Client: A glutamate on a target loop sits where the first two CDRs of my nanobody meet. The target is a BrnT family toxin from Methylobacteriaceae, with this sequence: MPITFDAAKSEWNRQERGMPFTMAERFDFDTALVREDVRETYAEPRFQALGKIGREVVFLVFSPTEDGFRVISLRKATKQERSVWLARHP

The starting nanobody is: ELQLVESGGGLVQAGGSLTVSCAASGFTFSSYIMHWSRQAPGKERELVATILASGLTIYADTVKGRFTISRDNAKNTLYLQMNSLKPEDTAMYYCARYSRYGPPGWYWGQGTQVTVSG

The predicted pose of the binder on its target:
Amino acid sequence: MPITFDAAKSEWNRQERGMPFTMAERFDFDTALVREDVRETYAEPRFQALGKIGREVVFLVFSPTEDGFRVISLRKATKQERSVWLARHP
Amino acid sequence: ELQLVESGGGLVQAGGSLTVSCAASGFTFSSYIMHWSRQAPGKERELVATILASGLTIYADTVKGRFTISRDNAKNTLYLQMNSLKPEDTAMYYCARYSRYGPPGWYWGQGTQVTVSG
């Protein structure tokens, strides 16, 4: 599945968070907690997903595309978010 | 002209199963991401399942493991198989497509009612 993203945002995220958006290729959708992102009225569908890349629980914001998905934001989960994920995966 | 027509809703007992379907016309169905959305009385609309043209599926955490979205591109038909139904799944279920081209926006059908009784 191809992913797409804004290259400048990915490079900023790599520098500031150590997480280039290419990491999202390894995101585990099978165990993720996903919901629609309704924080704003967006022109396109956006989803918030709390899930794993390797051993890390991460927070991914993405929009589906015809072939895959576009990464909008990627960061490590907060302590509270990690606890929510772990409660659903004892 | 673009049309999305849902069918297959009804009354079902909790723990039961139901499949709803959506007949699509007026666009190249196989090329588009398709969604199922639902809205219960007094609640906000919720996307519950998405299927990409590639066949990759995305589920809301509230339905994951119980609902299966699928598509039949030869019949221009979208499906939602709902298992282990709960009263909180009671809602009007809408087939939906988001368009990035022309006027961008959501396109939905009229919906089909699913009612789950305890």

Consultant: That glutamate is E66, numbering sequentially along each chain rather than by an antibody scheme. Binder I33 rests against it, and binder A53 forms a backbone hydrogen bond with it. CDR3 covers target A43 to P45, while the framework lies along target F29 to E36. Every structure and every effect on binding here is computed by a predictive model, not measured.

Client: How does a candidate with L52→K in CDR2 and Y98→R in CDR3 compare with the start?

Consultant: It is predicted to be deleterious. Binder L52 originally lies against target G68, while Y98 covers target A43 to P45 and hydrogen bonds to that loop's backbone. The candidate has no reliable pose, but flexible, charged side chains may be poor substitutes for that packing. The start remains the incumbent, our best design so far.

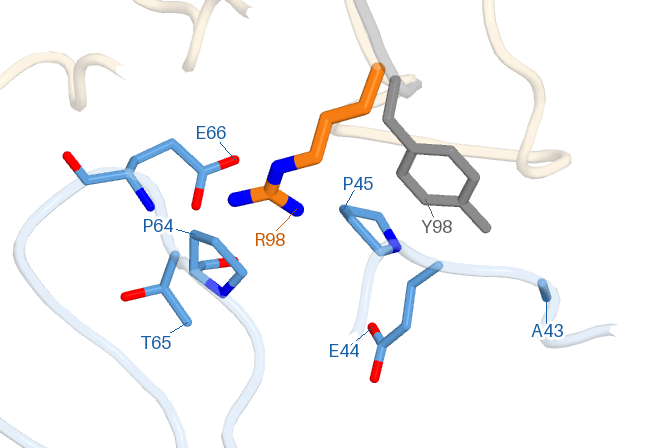
Y98→R, overlaid on the earlier pose near target A43 to P45, with the old side chain gray, the new one orange and target residues blue. Here and below, any dashes link polar atoms that lie close in one sampled model; the text follows the consensus of the predictions, so the two can differ.

Client: What about I33→R in CDR1 with A53→H in CDR2?

Consultant: This pair is also predicted to be deleterious. Binder I33 and A53 both meet the target's P64 to E66 loop, and their replacements cannot be placed with confidence. An acidic loop might seem to invite arginine, but two larger side chains could crowd it.

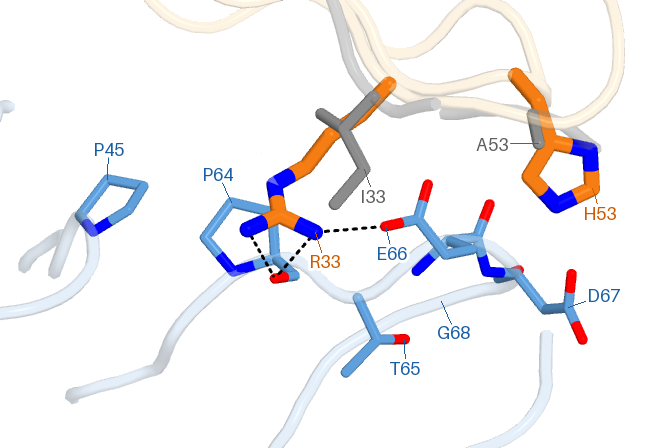
I33→R and A53→H beside target P64 to G68.

Client: And A53→H with I58→F, both in CDR2?

Consultant: The prediction is again deleterious. Binder I58 normally touches target F62, and no dependable pose shows whether a second aromatic ring fits there. Histidine 53 is common to two losses, though neither isolates it.

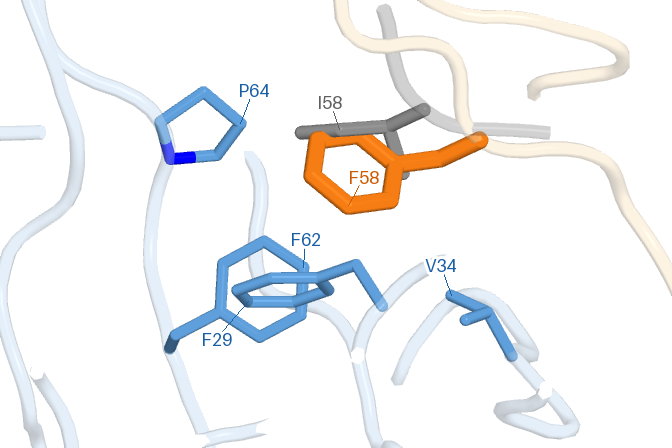
I58→F near target F29, V34 and F62.

Client: What do Y98→F and R100→Q do in CDR3?

Consultant: They are predicted to be neutral, so the incumbent stays. Phenylalanine loses tyrosine's hydrogen bonds but still covers target A43 to P45. Glutamine trades the salt bridge to target E44 for a hydrogen bond and removes a positive charge near target R70. Those losses and gains may offset each other.

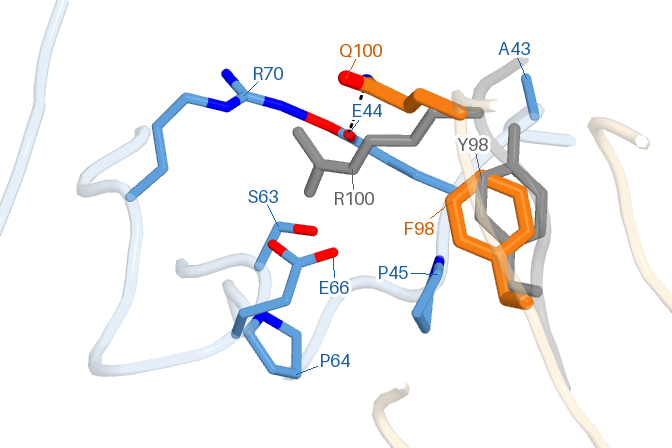
Y98→F and R100→Q with target A43 to P45 and R70.

Client: Staying in CDR3, how about Y98→K and W106→A?

Consultant: That candidate is predicted to be deleterious. Both original rings press against target P45, and without them the binding arrangement is uncertain. Aromatic rings often pack well on proline, so removing both plausibly costs an anchor.

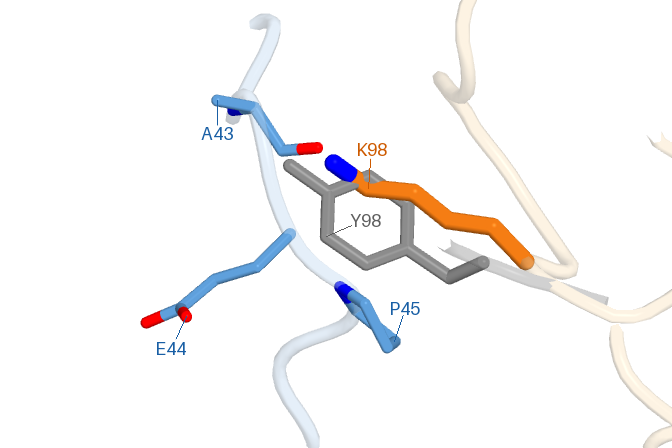
Y98→K overlaid on the earlier pose beside target A43 to P45.

Client: What happens with S31→D and I33→T in CDR1?

Consultant: The predicted effect is neutral, and neither is kept. Binder position 31 only grazes target E66 either way. Threonine exchanges isoleucine's packing for hydrogen bonds to the backbone of target T65 and E66, and binder T50 gains contact with target P64. A small polar residue appears tolerable at 33.

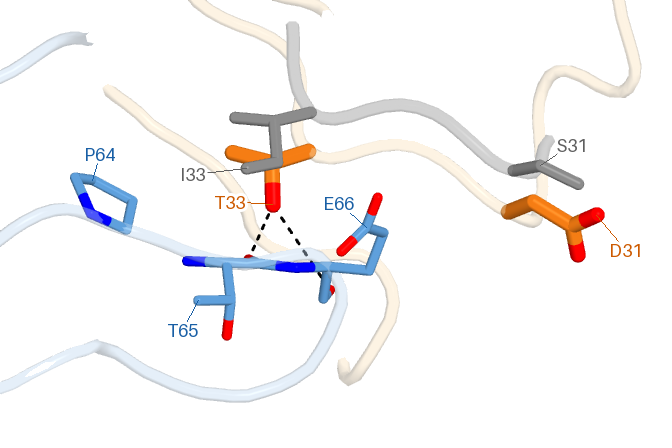
I33→T and S31→D near target P64, T65 and E66.

Client: How does Y32→K in CDR1 fare with L56→F in CDR2?

Consultant: It is predicted to be beneficial, and both mutations enter the incumbent. Where leucine reaches only target M1, phenylalanine also reaches target F29, covering more of a hydrophobic patch. Binder position 32 has no stable contact before or after, so the ring is the likelier explanation, though the pair cannot be separated.

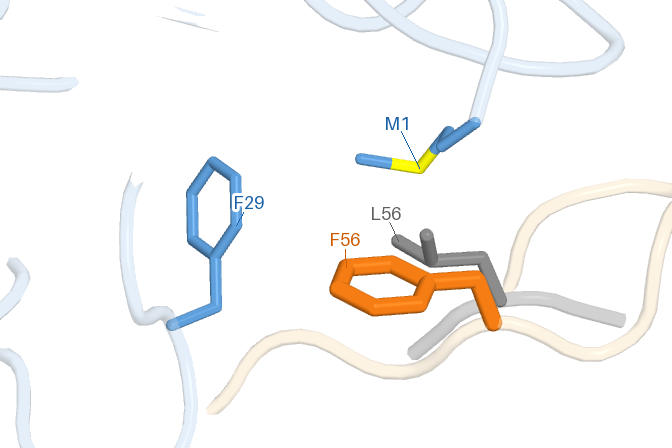
L56→F with target M1 and F29.

Client: On that background, what about I58→K and Y98→F?

Consultant: Together they are predicted to be strongly deleterious. The incumbent has I58 against target F62 and Y98 bonded to the backbone of target A43, whereas the candidate has no trustworthy pose. Since Y98→F is tolerated in an earlier pairing, I suspect the charge introduced at a hydrophobic contact.

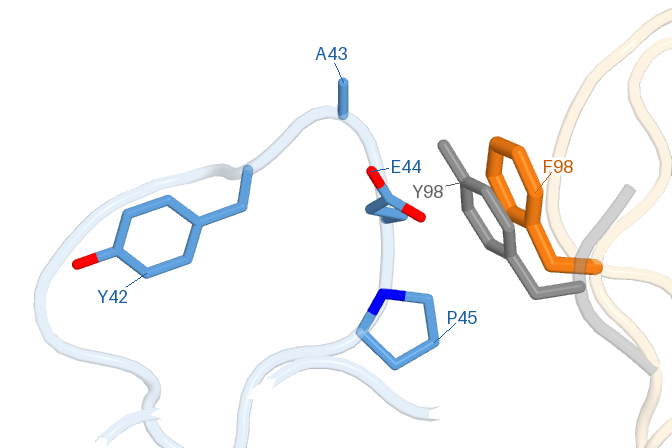
Y98→F overlaid on the earlier pose near target Y42 to P45.

Client: Suppose Y98→F comes with W106→V instead?

Consultant: That is predicted to be deleterious. Binder F98 keeps target P45 but loses A43 and E44, and valine fails to maintain tryptophan's contact with the proline. The two large rings may work together to hold this loop.

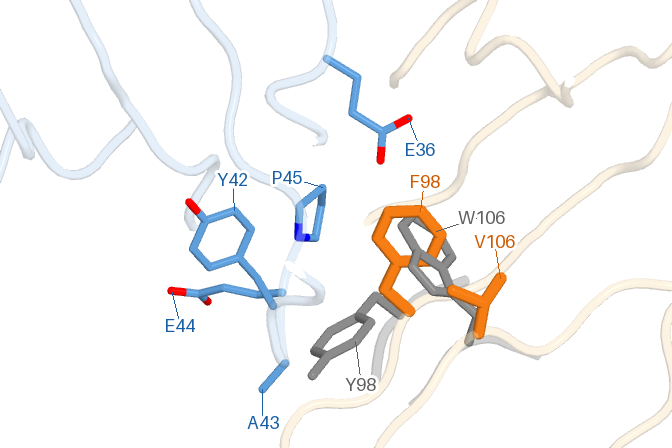
Y98→F and W106→V around target E36 and Y42 to P45.

Client: What is expected of A53→R and Y59→V in CDR2?

Consultant: They are predicted to be strongly beneficial, and both carry forward. Arginine keeps the backbone bond to target E66, packs against that residue and adds a salt bridge to target D67, a plausible fit for this acidic loop. Binder position 59 only brushes target V34 in either form. Elsewhere, binder L47 gains a backbone hydrogen bond to target E36, while binder D61 loses its salt bridge to target R88.

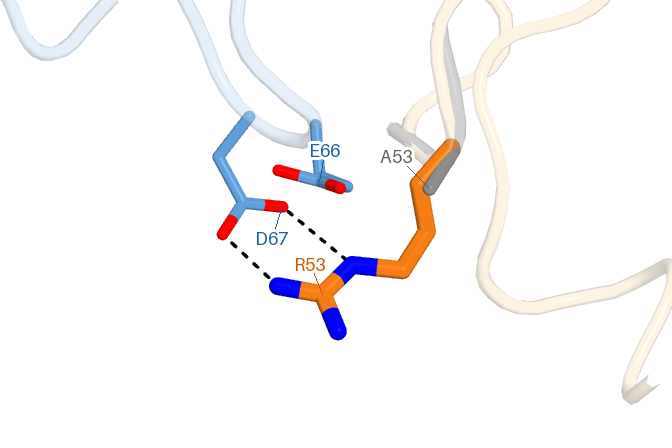
A53→R beside target E66 and D67.

Client: And I33→S in CDR1 with L52→F in CDR2?

Consultant: The pair is predicted to be strongly deleterious. Serine replaces isoleucine's packing with hydrogen bonds to target T65 and E66. Phenylalanine keeps leucine's contact with target G68 and adds M1 and P64, while binder H35 shifts from target P45 to P64. These contacts do not readily explain so large a loss.

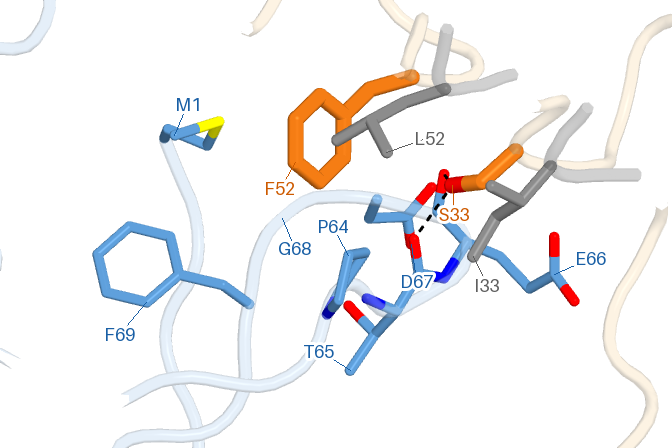
L52→F and I33→S with target M1 and P64 to F69.

Client: How about T50→I and F56→I, both in CDR2?

Consultant: Their predicted effect is deleterious. Binder position 50 goes from a glancing touch to firm contact with target F47, but position 56 loses target F29. Binder H35 also lets go of target P45, and binder L47 of target E36. The new packing, including binder I58 against target F29, apparently cannot compensate.

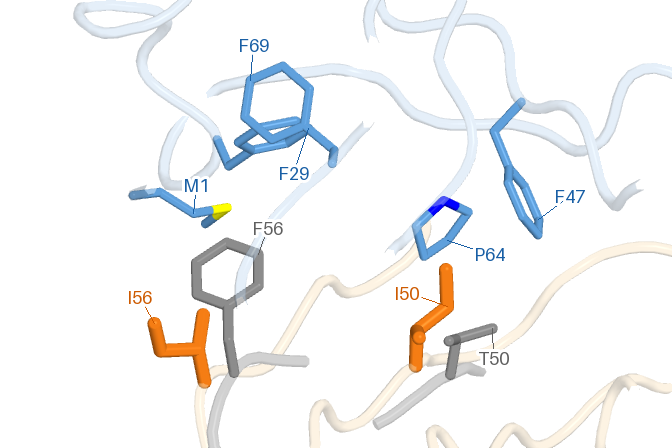
F56→I and T50→I near target M1, F29, F47 and P64.

Client: What if the candidate carries I33→V and I58→T?

Consultant: It is predicted to be strongly deleterious. In the incumbent, I33 lies on target P64 to E66, and I58 on target V34 and F62. The new contacts are uncertain, but a smaller, more polar residue at 58 may leave those hydrophobic strand residues poorly covered.

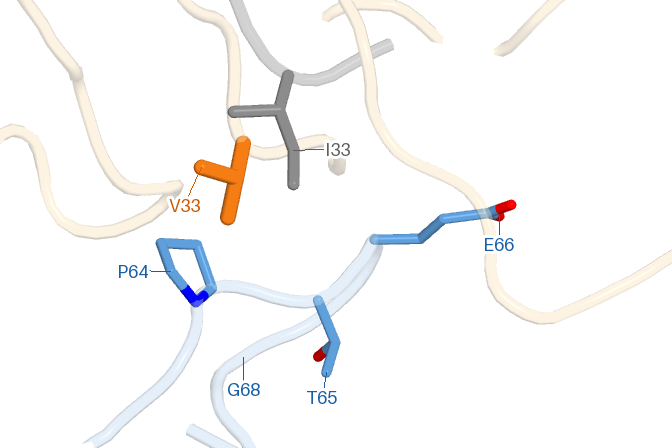
I33→V beside target P64 to E66 and G68.

Client: What about T50→R with L52→Y in CDR2?

Consultant: Strongly deleterious is the prediction here too. Binder T50 just reaches target F47 and P64, and L52 sits against target G68. With no credible pose for the candidate, I can only infer that the extra bulk, or a charge beside nonpolar residues, fits badly.

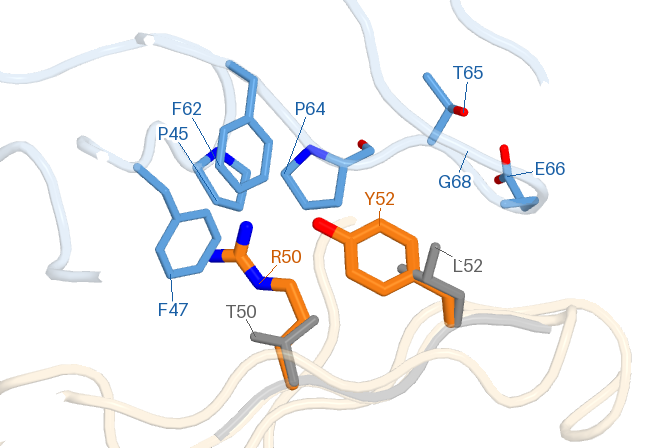
L52→Y and T50→R overlaid on the earlier pose near target F47, P64 and G68.

Client: And S54→F with F56→L in the same loop?

Consultant: This candidate is predicted to be strongly deleterious. Binder S54 hardly meets target E66, whereas F56 spans target M1 and F29. The replacements cannot be located reliably, but a ring at 54 does not seem to substitute for one at 56.

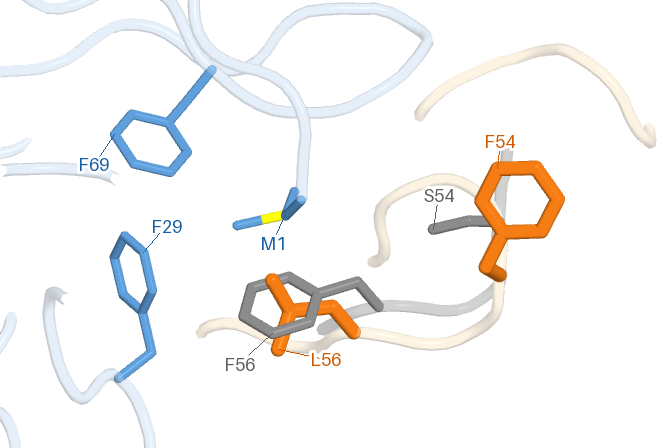
F56→L and S54→F with target M1, F29 and F69.

Client: How does F56→L do alongside W106→Y in CDR3?

Consultant: It too is predicted to be strongly deleterious. Tyrosine preserves the contact with target P45, but leucine holds only target M1, and binder L47 loses its hydrogen bond to target E36. Every candidate that gives up F56 fares worse, which suggests that the ring's reach to target F29 matters.

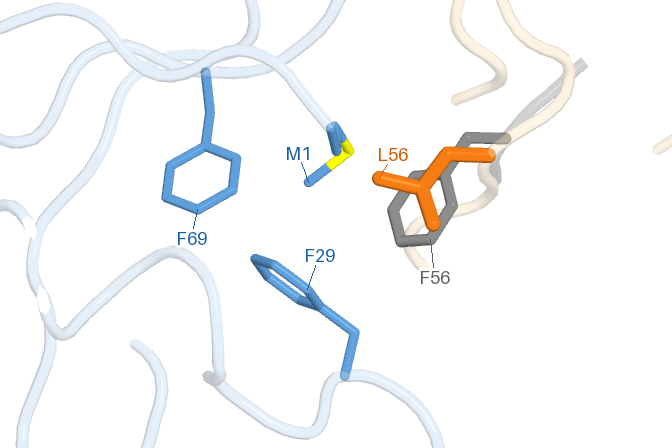
F56→L near target M1, F29 and F69.

Client: What comes of I33→S in CDR1 with Y101→D in CDR3?

Consultant: They are predicted to be beneficial, and both join the incumbent. In place of isoleucine's packing, serine hydrogen bonds to the backbone of target T65 and E66 and to the glutamate's side chain. Binder K32, L47 and T50 gain packing on target E66, P45 and P64 respectively, although binder Y98 loses its bond to target A43. Position 101 of the binder makes no lasting contact either way.

Serine may let the surfaces settle closer, though the aspartate could contribute indirectly. This also points to L52→F, alone or combined with serine, as the trouble in the earlier pairing.

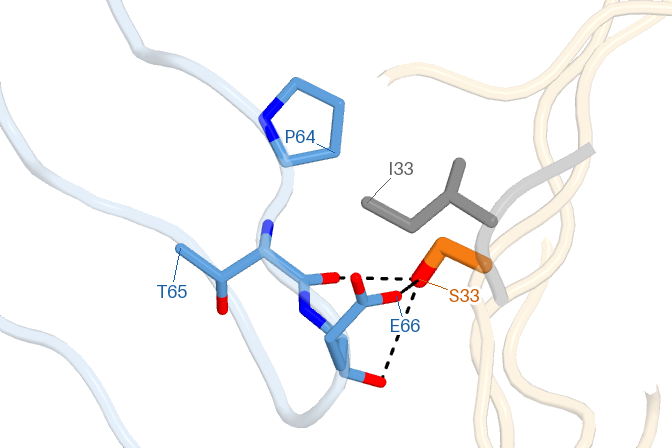
I33→S beside target P64, T65 and E66.

Client: And T50→L with L52→T in CDR2?

Consultant: That pair is predicted to be strongly deleterious. Leucine at 50 touches target F47 and P64 just as threonine does, while position 52 moves from target G68 to D67. Binder L47 loses target P45 and binder W106 loses a hydrogen bond to target A43, but there are gains too, including a salt bridge from binder R45 to target E36. The contacts leave the size of the loss unexplained.

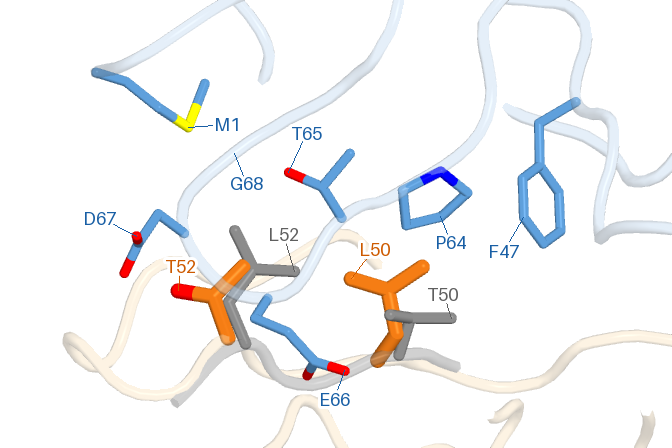
L52→T and T50→L with target F47 and P64 to G68.

Client: Which design comes out best overall?

Consultant: The incumbent carrying Y32→K, I33→S, A53→R, L56→F, Y59→V and Y101→D, which is predicted to be far better than the start. Its sequence is: ELQLVESGGGLVQAGGSLTVSCAASGFTFSSKSMHWSRQAPGKERELVATILRSGFTIVADTVKGRFTISRDNAKNTLYLQMNSLKPEDTAMYYCARYSRDGPPGWYWGQGTQVTVSG

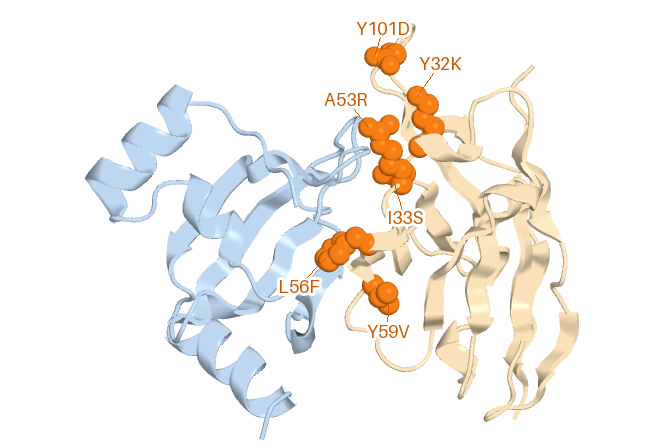
The final complex, with the target pale blue, the binder pale orange and side chains that differ from the start as orange spheres.

Client: So what does this target want from a binder?

Consultant: At the target's T65 to D67 loop, the predictions favor polar partners: a small hydrogen bonding residue at binder 33 and arginine at 53. On the hydrophobic surface they favor phenylalanine at binder 56 for target M1 and F29, and isoleucine at 58 for target V34 and F62. Around target P45 they favor aromatic rings at binder 98 and 106, with a partner for target E44 at 100. Framework residues L47, D61 and K64 also carry the modelled interface, although no candidate varies them.

The predictions disfavor candidates that remove those rings, put a polar or charged residue at binder 58, or replace binder T50 or L52. Because every mutation comes in a pair, each preference is an inference, and the case for binder K32, V59 and D101 is the thinnest.